A minibinder for an Asp23/Gls24 family protein

A glutamine stands at one end of a largely nonpolar helical surface on the target, an Asp23/Gls24 family envelope stress response protein from Chloroflexota. Beside that surface run a hydrophobic strand and several charged residues. The starting binder has 92 residues and meets the site mainly through a long loop and its third helix. All structures here are predicted, and every outcome is computed from their interfaces rather than measured.

Target sequence: MNTVNNHTAIGKPAGRVLIAPRAIASIAAAAALQTDGVAGLTDPQGPPFVLPPGEARRGVDVHVHQNDLAVDVHLIVQTGRSIADVARAAQSAVRAALSFTLDLPEPTVNIRVQGVGGR

Starting binder: DEEEARKILKRIKEISKRLEKKAKNPSFSFAQIIESILKEEPFEFPEVDLSDKENVKDLFELARLIMKLAKLVRKSGGKELEKVLEEAKEEQ

The predicted pose of the binder on its target:
Amino acid sequence: MNTVNNHTAIGKPAGRVLIAPRAIASIAAAAALQTDGVAGLTDPQGPPFVLPPGEARRGVDVHVHQNDLAVDVHLIVQTGRSIADVARAAQSAVRAALSFTLDLPEPTVNIRVQGVGGR
Amino acid sequence: DEEEARKILKRIKEISKRLEKKAKNPSFSFAQIIESILKEEPFEFPEVDLSDKENVKDLFELARLIMKLAKLVRKSGGKELEKVLEEAKEEQ
Repeated sequence: MNTVNNHTAIGKPAGRVLIAPRAIASIAAAAALQTDGVAGLTDPQGPPFVLPPGEARRGVDVHVHQNDLAVDVHLIVQTGRSIADVARAAQSAVRAALSFTLDLPEPTVNIRVQGVGGR
Repeated sequence: DEEEARKILKRIKEISKRLEKKAKNPSFSFAQIIESILKEEPFEFPEVDLSDKENVKDLFELARLIMKLAKLVRKSGGKELEKVLEEAKEEQ
């Protein structure tokens, strides 16, 4: 079960603003959804259905350990696309979005393909 | 620095107002963003359609601007810019 309202913050030992894990999940989900070949995200705790776009952050698990960020993104890949190529592209996009928006050097991004489907 | 903060706040307000109309979570607002910065509390992101390219563009810009404003407030020691943020919160 994901902790949504965690007090833990990334890279801000004396920071005045805390970035919630839910906000991090939204950034990752947005980057994944904008990746060519991704049909959608899916909730790892439920059936492998494509989540509604407004709930896509539920397909992202966020793990904060001291000053390290790791995210797990659960994807459904479009039918007819290379799973490996799409996963690689999604990983790169999510990593770039998190690094850029959160000013983090190297967030860990794991892509977990849960199925194939959608358009 | 106060001029820069006001410019960032104006842009955050524009983006957040656009997203407020689309968000499924009623607690998301410009005022909530400002309050989170002032109290150093986690802020909520708007729950919007993340497949919509315009929403994603707005979300990424919003995140960058919030981070930039938070850094600016911290760098300044906070007091002068805290007044600016309080004024912005009260103005809608």

The glutamine, target Gln34, hydrogen-bonds to the binder's backbone at Leu50 and Ser51. Mutations are always in the binder, and each design is made from, and compared with, the best design so far.

The first design changes Phe45 to Val, Leu50 to Lys and Arg74 to Gln. In the loop, Phe45 covers target Ala23, Ser26 and Ile27, and Leu50 covers target Ala29 and Ala30; on the third helix, Arg74 meets target Arg16. The design ranks far worse. No reliable complex emerges, plausibly because one hydrophobic side chain shrinks and another becomes charged.

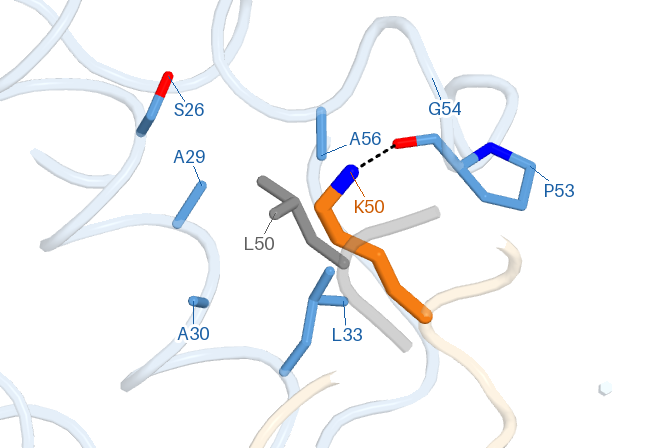
Leu50 to Lys, with the old side chain gray, the new one orange and target residues including Ala29, Ala30 and Pro53 blue. Dashes in these pictures mark polar contacts in a single prediction; the description keeps to bonds found in a majority of the models.

The next combines Glu40 to Asn, Leu50 to Trp, Asp52 to Tyr and Phe60 to Ile. Loop residue Glu40 pairs with target Arg16, Asp52 grazes target Gln34, and third-helix Phe60 nestles among target Ile27, Ala30, Ala31, Ala97 and Thr101. Predicted binding is greatly reduced. The binder's placement becomes uncertain, perhaps because tryptophan crowds the target helix.

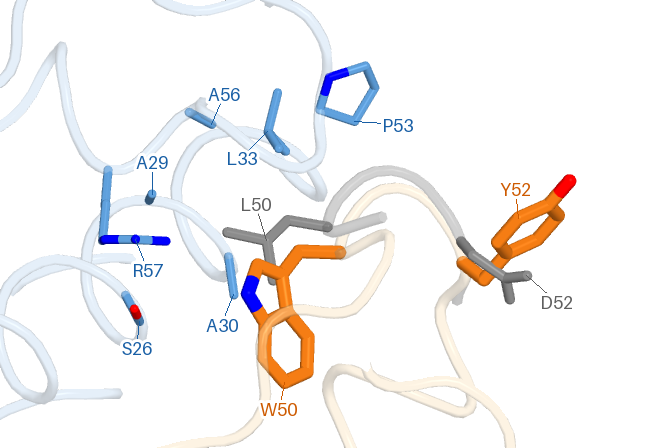
Leu50 to Trp and Asp52 to Tyr, with target Ala30, Leu33 and Pro53.

Leu50 to Gln and Ser51 to Leu alter both partners of target Gln34, each also touching target Pro53. The ranking hardly moves. The binder shifts and Gln50 loses steady contact, but Leu51 keeps the hydrogen bond, which requires only backbone atoms.

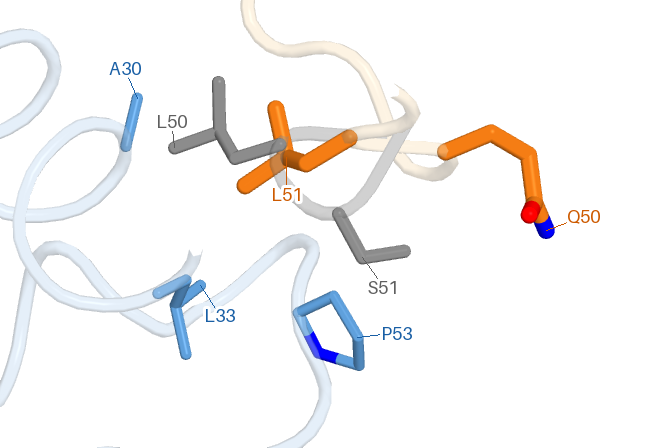
Leu50 to Gln and Ser51 to Leu near target Ala30, Leu33 and Pro53, with the old binder overlaid on the new pose.

Lys24 to Glu, Ile37 to Pro, Glu41 to Tyr and Ala63 to Val come together. Lys24 pairs with target Glu55 and second-helix Ile37 touches target Val17; Glu41 brushes target Leu18, and Ala63 brushes target Ile27 and Thr101. Predicted binding is essentially unchanged. In a shifted pose, closer packing by Val63 may offset the contacts lost at binder positions 24 and 37.

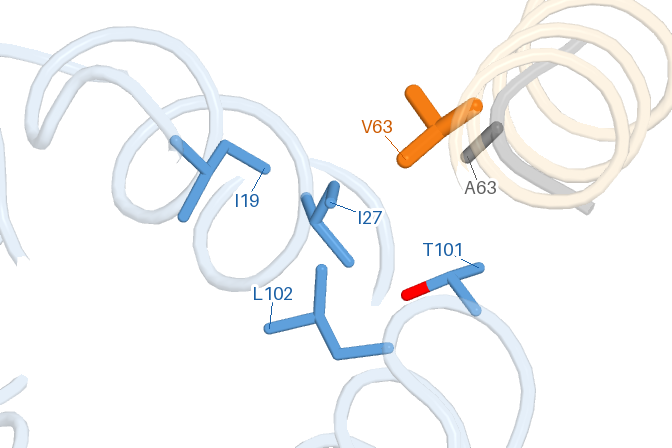
Ala63 to Val, with target Ile19, Ile27, Thr101 and Leu102.

On the third helix, Val56 to Ala trims a residue lying against target Ala30 and Gln34, while Arg74 to Glu reverses the charge beside target Arg16. This design comes out far ahead in the prediction, and both mutations are kept. Ala56 still meets target Gln34, and binder Ser51 and Ala63 reach target Leu33 and Thr101, respectively. The smaller residue may let the helix settle. Relief of charge repulsion could also contribute, though Glu74 makes only glancing contact.

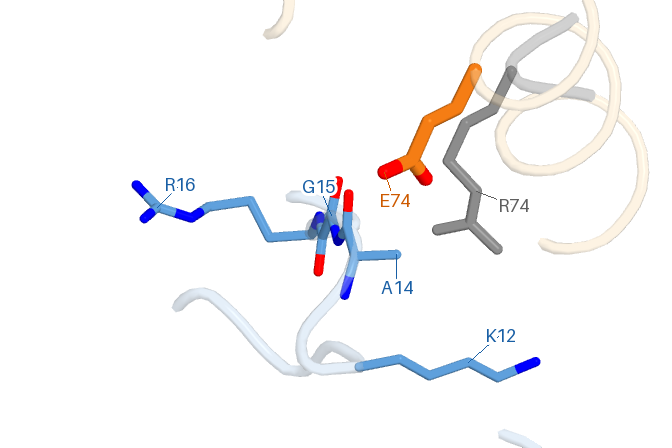
Arg74 to Glu, with target Lys12, Ala14 and Arg16.

Arg64 to Asp and Met67 to Gly fall on the same helix. Arg64 lies against target Phe100 and hydrogen-bonds to its backbone, while Met67 touches target Leu102. The pair is predicted to weaken binding sharply. The hydrogen bond and methionine contact vanish, and binder Phe60 loses target Ala97 and Thr101, suggesting that this flank loosens. Glycine may also destabilize the helix.

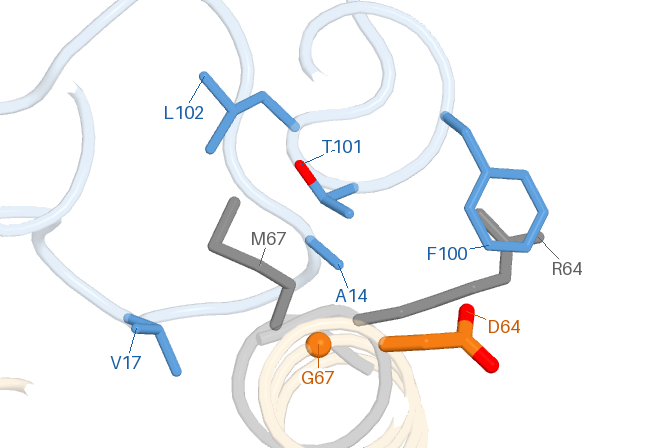
Arg64 to Asp and Met67 to Gly, with target Val17, Phe100 and Leu102.

Another design carries Lys24 to Tyr, Ala63 to Tyr and Arg64 to Leu. Lys24 now has no steady partner, while Ala63 and Arg64 meet target Thr101 and Phe100. It ranks worse. Tyr24 reaches target Gly54 and Tyr63 switches to target Ile27, but Leu64 cannot make the arginine's hydrogen bond. That loss, or tyrosine's bulk between helices, may outweigh the gains.

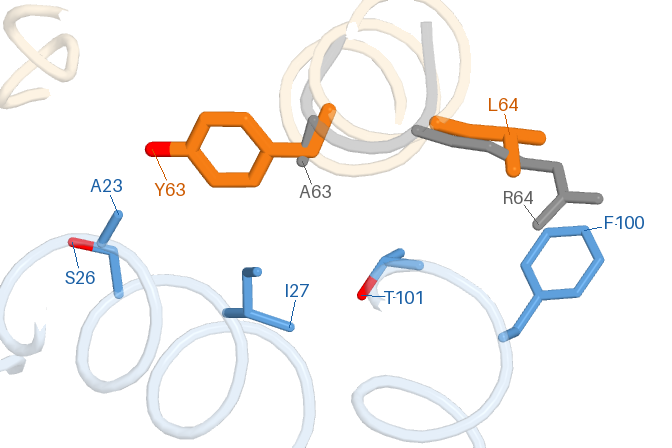
Ala63 to Tyr and Arg64 to Leu, with target Ile27, Phe100 and Thr101.

Ile33 to Val, Glu40 to Gly and Phe45 to Leu follow. Ile33 makes no lasting target contact, Glu40 now only skims target Leu18, and Phe45 covers target Ala23, Ser26 and Ile27. Predicted binding is improved, making this the best design so far. Leu45 retains target Ala23 and Ile27, binder Pro42 gains target Ile19, and binder Phe43 forms a backbone-to-backbone hydrogen bond with target Ala20. A smaller side chain and a flexible glycine may seat the loop better along the strand.

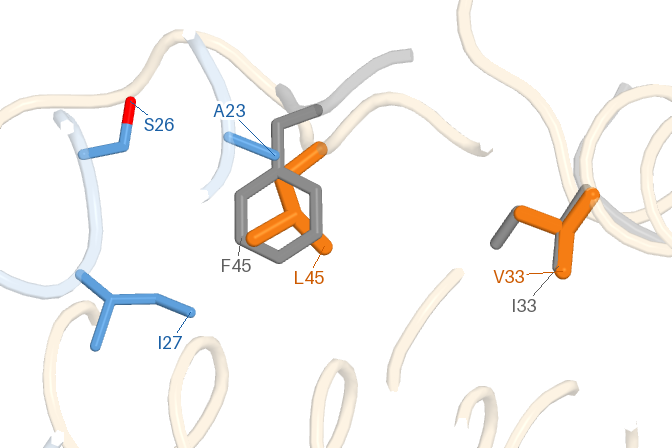
Phe45 to Leu and Ile33 to Val, with target Ala23, Ser26 and Ile27.

Leu50 to Ser and Met67 to Lys put polar groups where leucine touches target Ser26 and Ala30 and methionine touches target Leu102. The design comes out behind in the prediction. Lys67 gains a salt bridge to target Asp103, but Ser50 loses target Ser26 and a backbone hydrogen bond to target Pro53. The charge pair apparently cannot repay the looser loop.

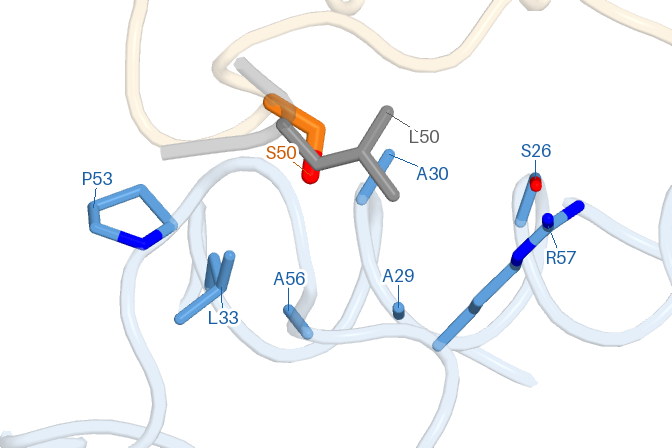
Leu50 to Ser, with target Ser26, Ala30 and Pro53.

Glu41 to Tyr, Leu45 to Phe and Glu74 to Gln affect, in order, a light contact with target Leu18, packing against target Ala23 and Ile27, and a salt bridge now made with target Lys12. Predicted binding is much reduced. Phe45 keeps the same partners, Gln74 trades the bridge for a hydrogen bond to target Gly15, and binder Pro42 and Phe43 lose packing along the strand. The larger ring may displace the loop, although its effect is not isolated.

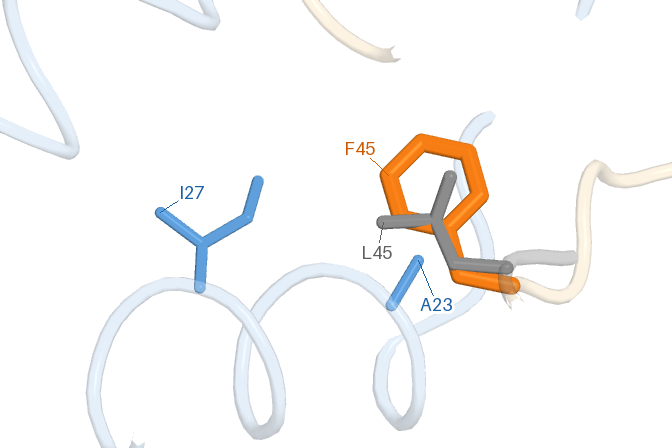
Leu45 to Phe, with target Ala23 and Ile27.

Next come Lys24 to Leu, Glu44 to Gln, Ser51 to Tyr and Asp52 to Gln. Glu44 pairs with target Arg22, Ser51 meets target Gln34 and Pro53, and the other two scarcely reach the target. The design ranks about level. Tyr51 loses its backbone hydrogen bond but reaches target Leu33 and Gly40, while binder Glu47 takes over target Arg22. Gains and losses seem to cancel.

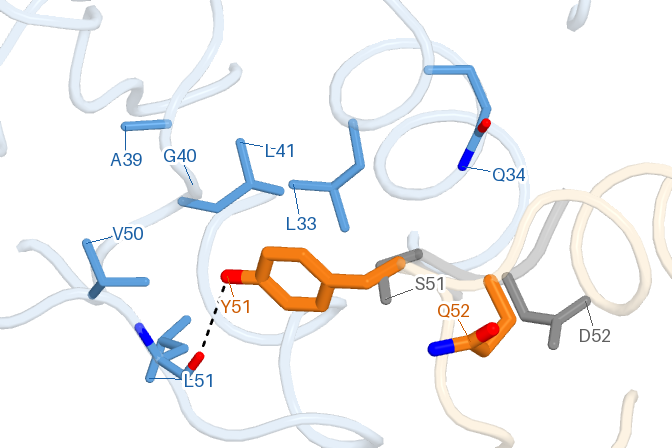
Ser51 to Tyr and Asp52 to Gln, with target Leu33, Gln34 and Gly40.

Gly40 to Glu, Glu41 to Phe, Leu45 to Met and Ala63 to Val replace three lightly engaged residues and the leucine over target Ala23 and Ile27. Together they are predicted to weaken binding. Glu40 pairs with target Arg16 and Val63 presses against target Ile27 and Thr101. However, Met45 leaves target Ile27, and binder Pro42 and Phe43 again lose packing along the strand, which may matter more.

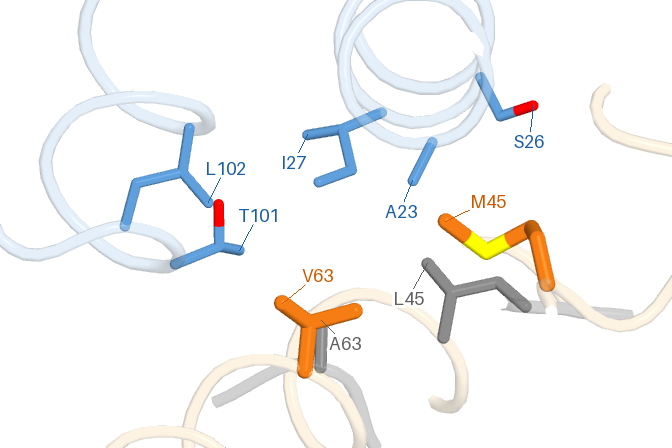
Leu45 to Met and Ala63 to Val, with target Ala23, Ile27 and Thr101.

Val48 to His and Ser51 to Asn sit by target Pro53, which the valine skims and the serine rests against. This design ranks worse. Both positions keep their contacts, which leaves the outcome largely unexplained, though binder Leu50 loses its backbone hydrogen bond to that proline.

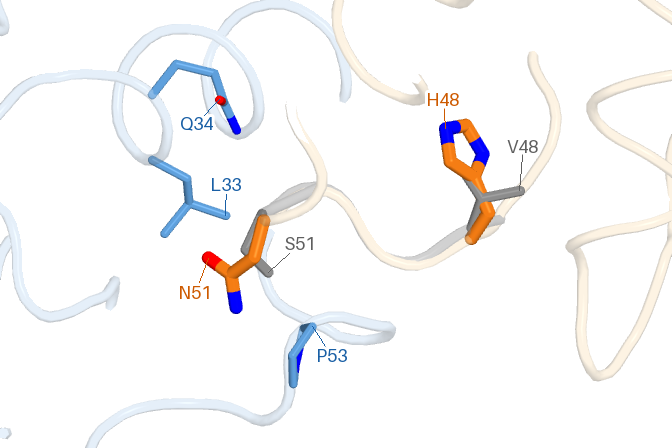
Ser51 to Asn and Val48 to His, with target Leu33, Gln34 and Pro53.

Glu41 to Ile and Glu44 to Met remove two loop charges, one near target Leu18 and one paired with target Arg22. Predicted binding stays about the same. Met44 makes little contact, and binder Glu47 again picks up the arginine, probably compensating.

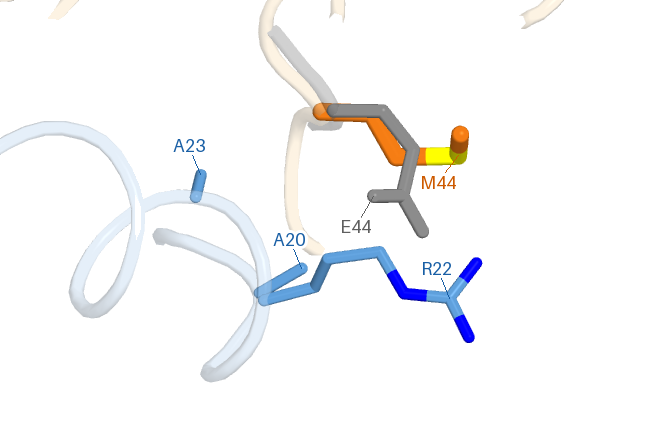
Glu44 to Met, with target Ala20, Arg22 and Ala23.

A further design combines Phe43 to Val, Glu47 to Tyr, Phe60 to Ser and Glu74 to Tyr. Phe43 lies on target Leu18 and Ile19, Phe60 sits between the target helices, and the glutamates pair with target Arg57 and Lys12. The prediction shows no real change. Val43 keeps the backbone hydrogen bonds, Ser60 hydrogen-bonds to target Thr101, and the tyrosines lie against target Arg57 and Leu18. These contacts do not fully explain why so much lost packing is tolerated.

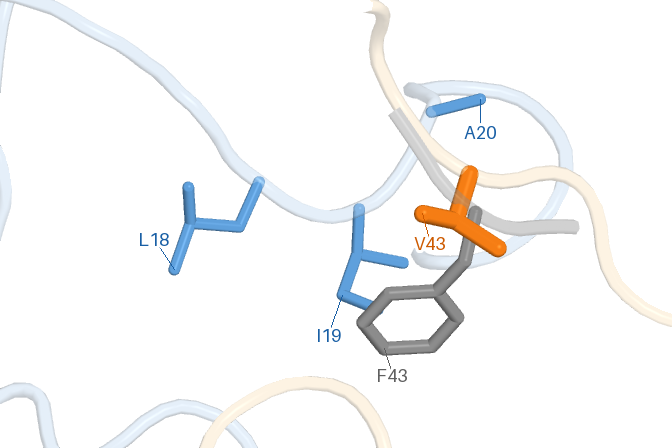
Phe43 to Val, with target Leu18, Ile19 and Ala20.

Ile8 to Leu and Ser16 to Ala in the first helix, and Phe28 to Trp in a loop, change residues without steady target contacts. With them, Glu74 to Arg replaces the partner of target Lys12. The design comes out ahead in the prediction and is kept. Arg74 hydrogen-bonds to the backbone of target Arg16, binder Ala63 meets target Ile27 and Thr101, and binder Met67 reaches target Ile10. The other mutations may act through the fold. Arginine's return suggests that the earlier gain owed more to Ala56 than to charge reversal.

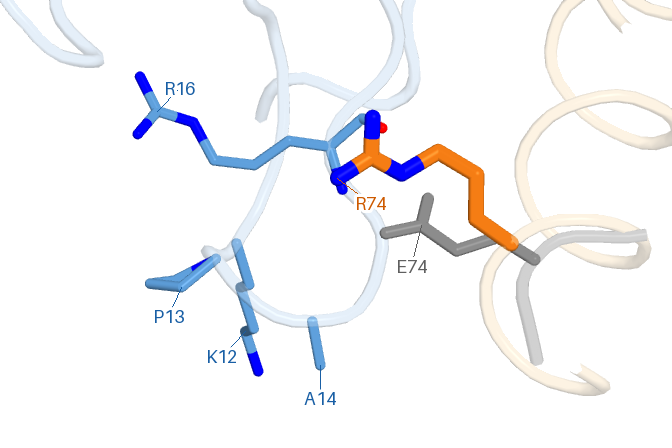
Glu74 to Arg, with target Lys12, Ala14 and Arg16.

This is the best design overall, ranking far better than the start, with a confidently predicted interface. It carries Ile8 to Leu, Ser16 to Ala, Phe28 to Trp, Ile33 to Val, Glu40 to Gly, Phe45 to Leu and Val56 to Ala.

Final binder: DEEEARKLLKRIKEIAKRLEKKAKNPSWSFAQVIESILKGEPFELPEVDLSDKENAKDLFELARLIMKLAKLVRKSGGKELEKVLEEAKEEQ

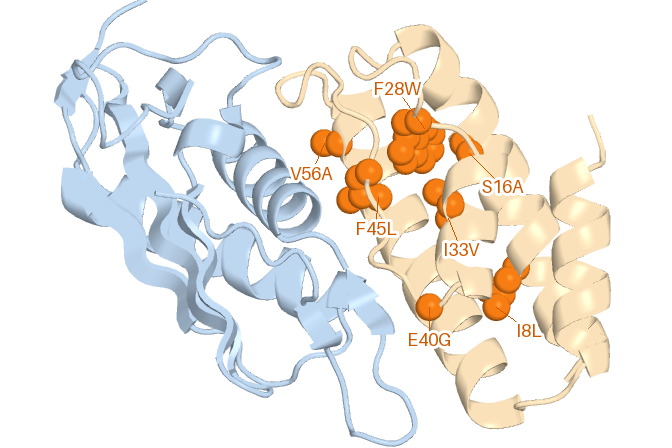
The final complex, with the target pale blue, the binder pale orange and side chains that differ from the start as orange spheres.

The predictions favor a binder loop whose backbone hydrogen-bonds to target Leu18, Ala20 and Gln34, with Pro42 beside the strand and leucines at 45 and 50 over the alanine-rich target helix. On the binder's third helix they favor small residues at 56 and 63, arginine at 64 against target Phe100, and methionine at 67 against target Leu102. Binder Phe60 packs extensively but is replaceable in one combination, and individual salt bridges appear negotiable.

The predictions generally disfavor pulling the loop off the strand, placing lysine, tryptophan or serine at binder position 50, exchanging Leu45 for phenylalanine or methionine, and stripping contacts from binder positions 64 and 67. Because every design changes several residues, each of these preferences remains an inference.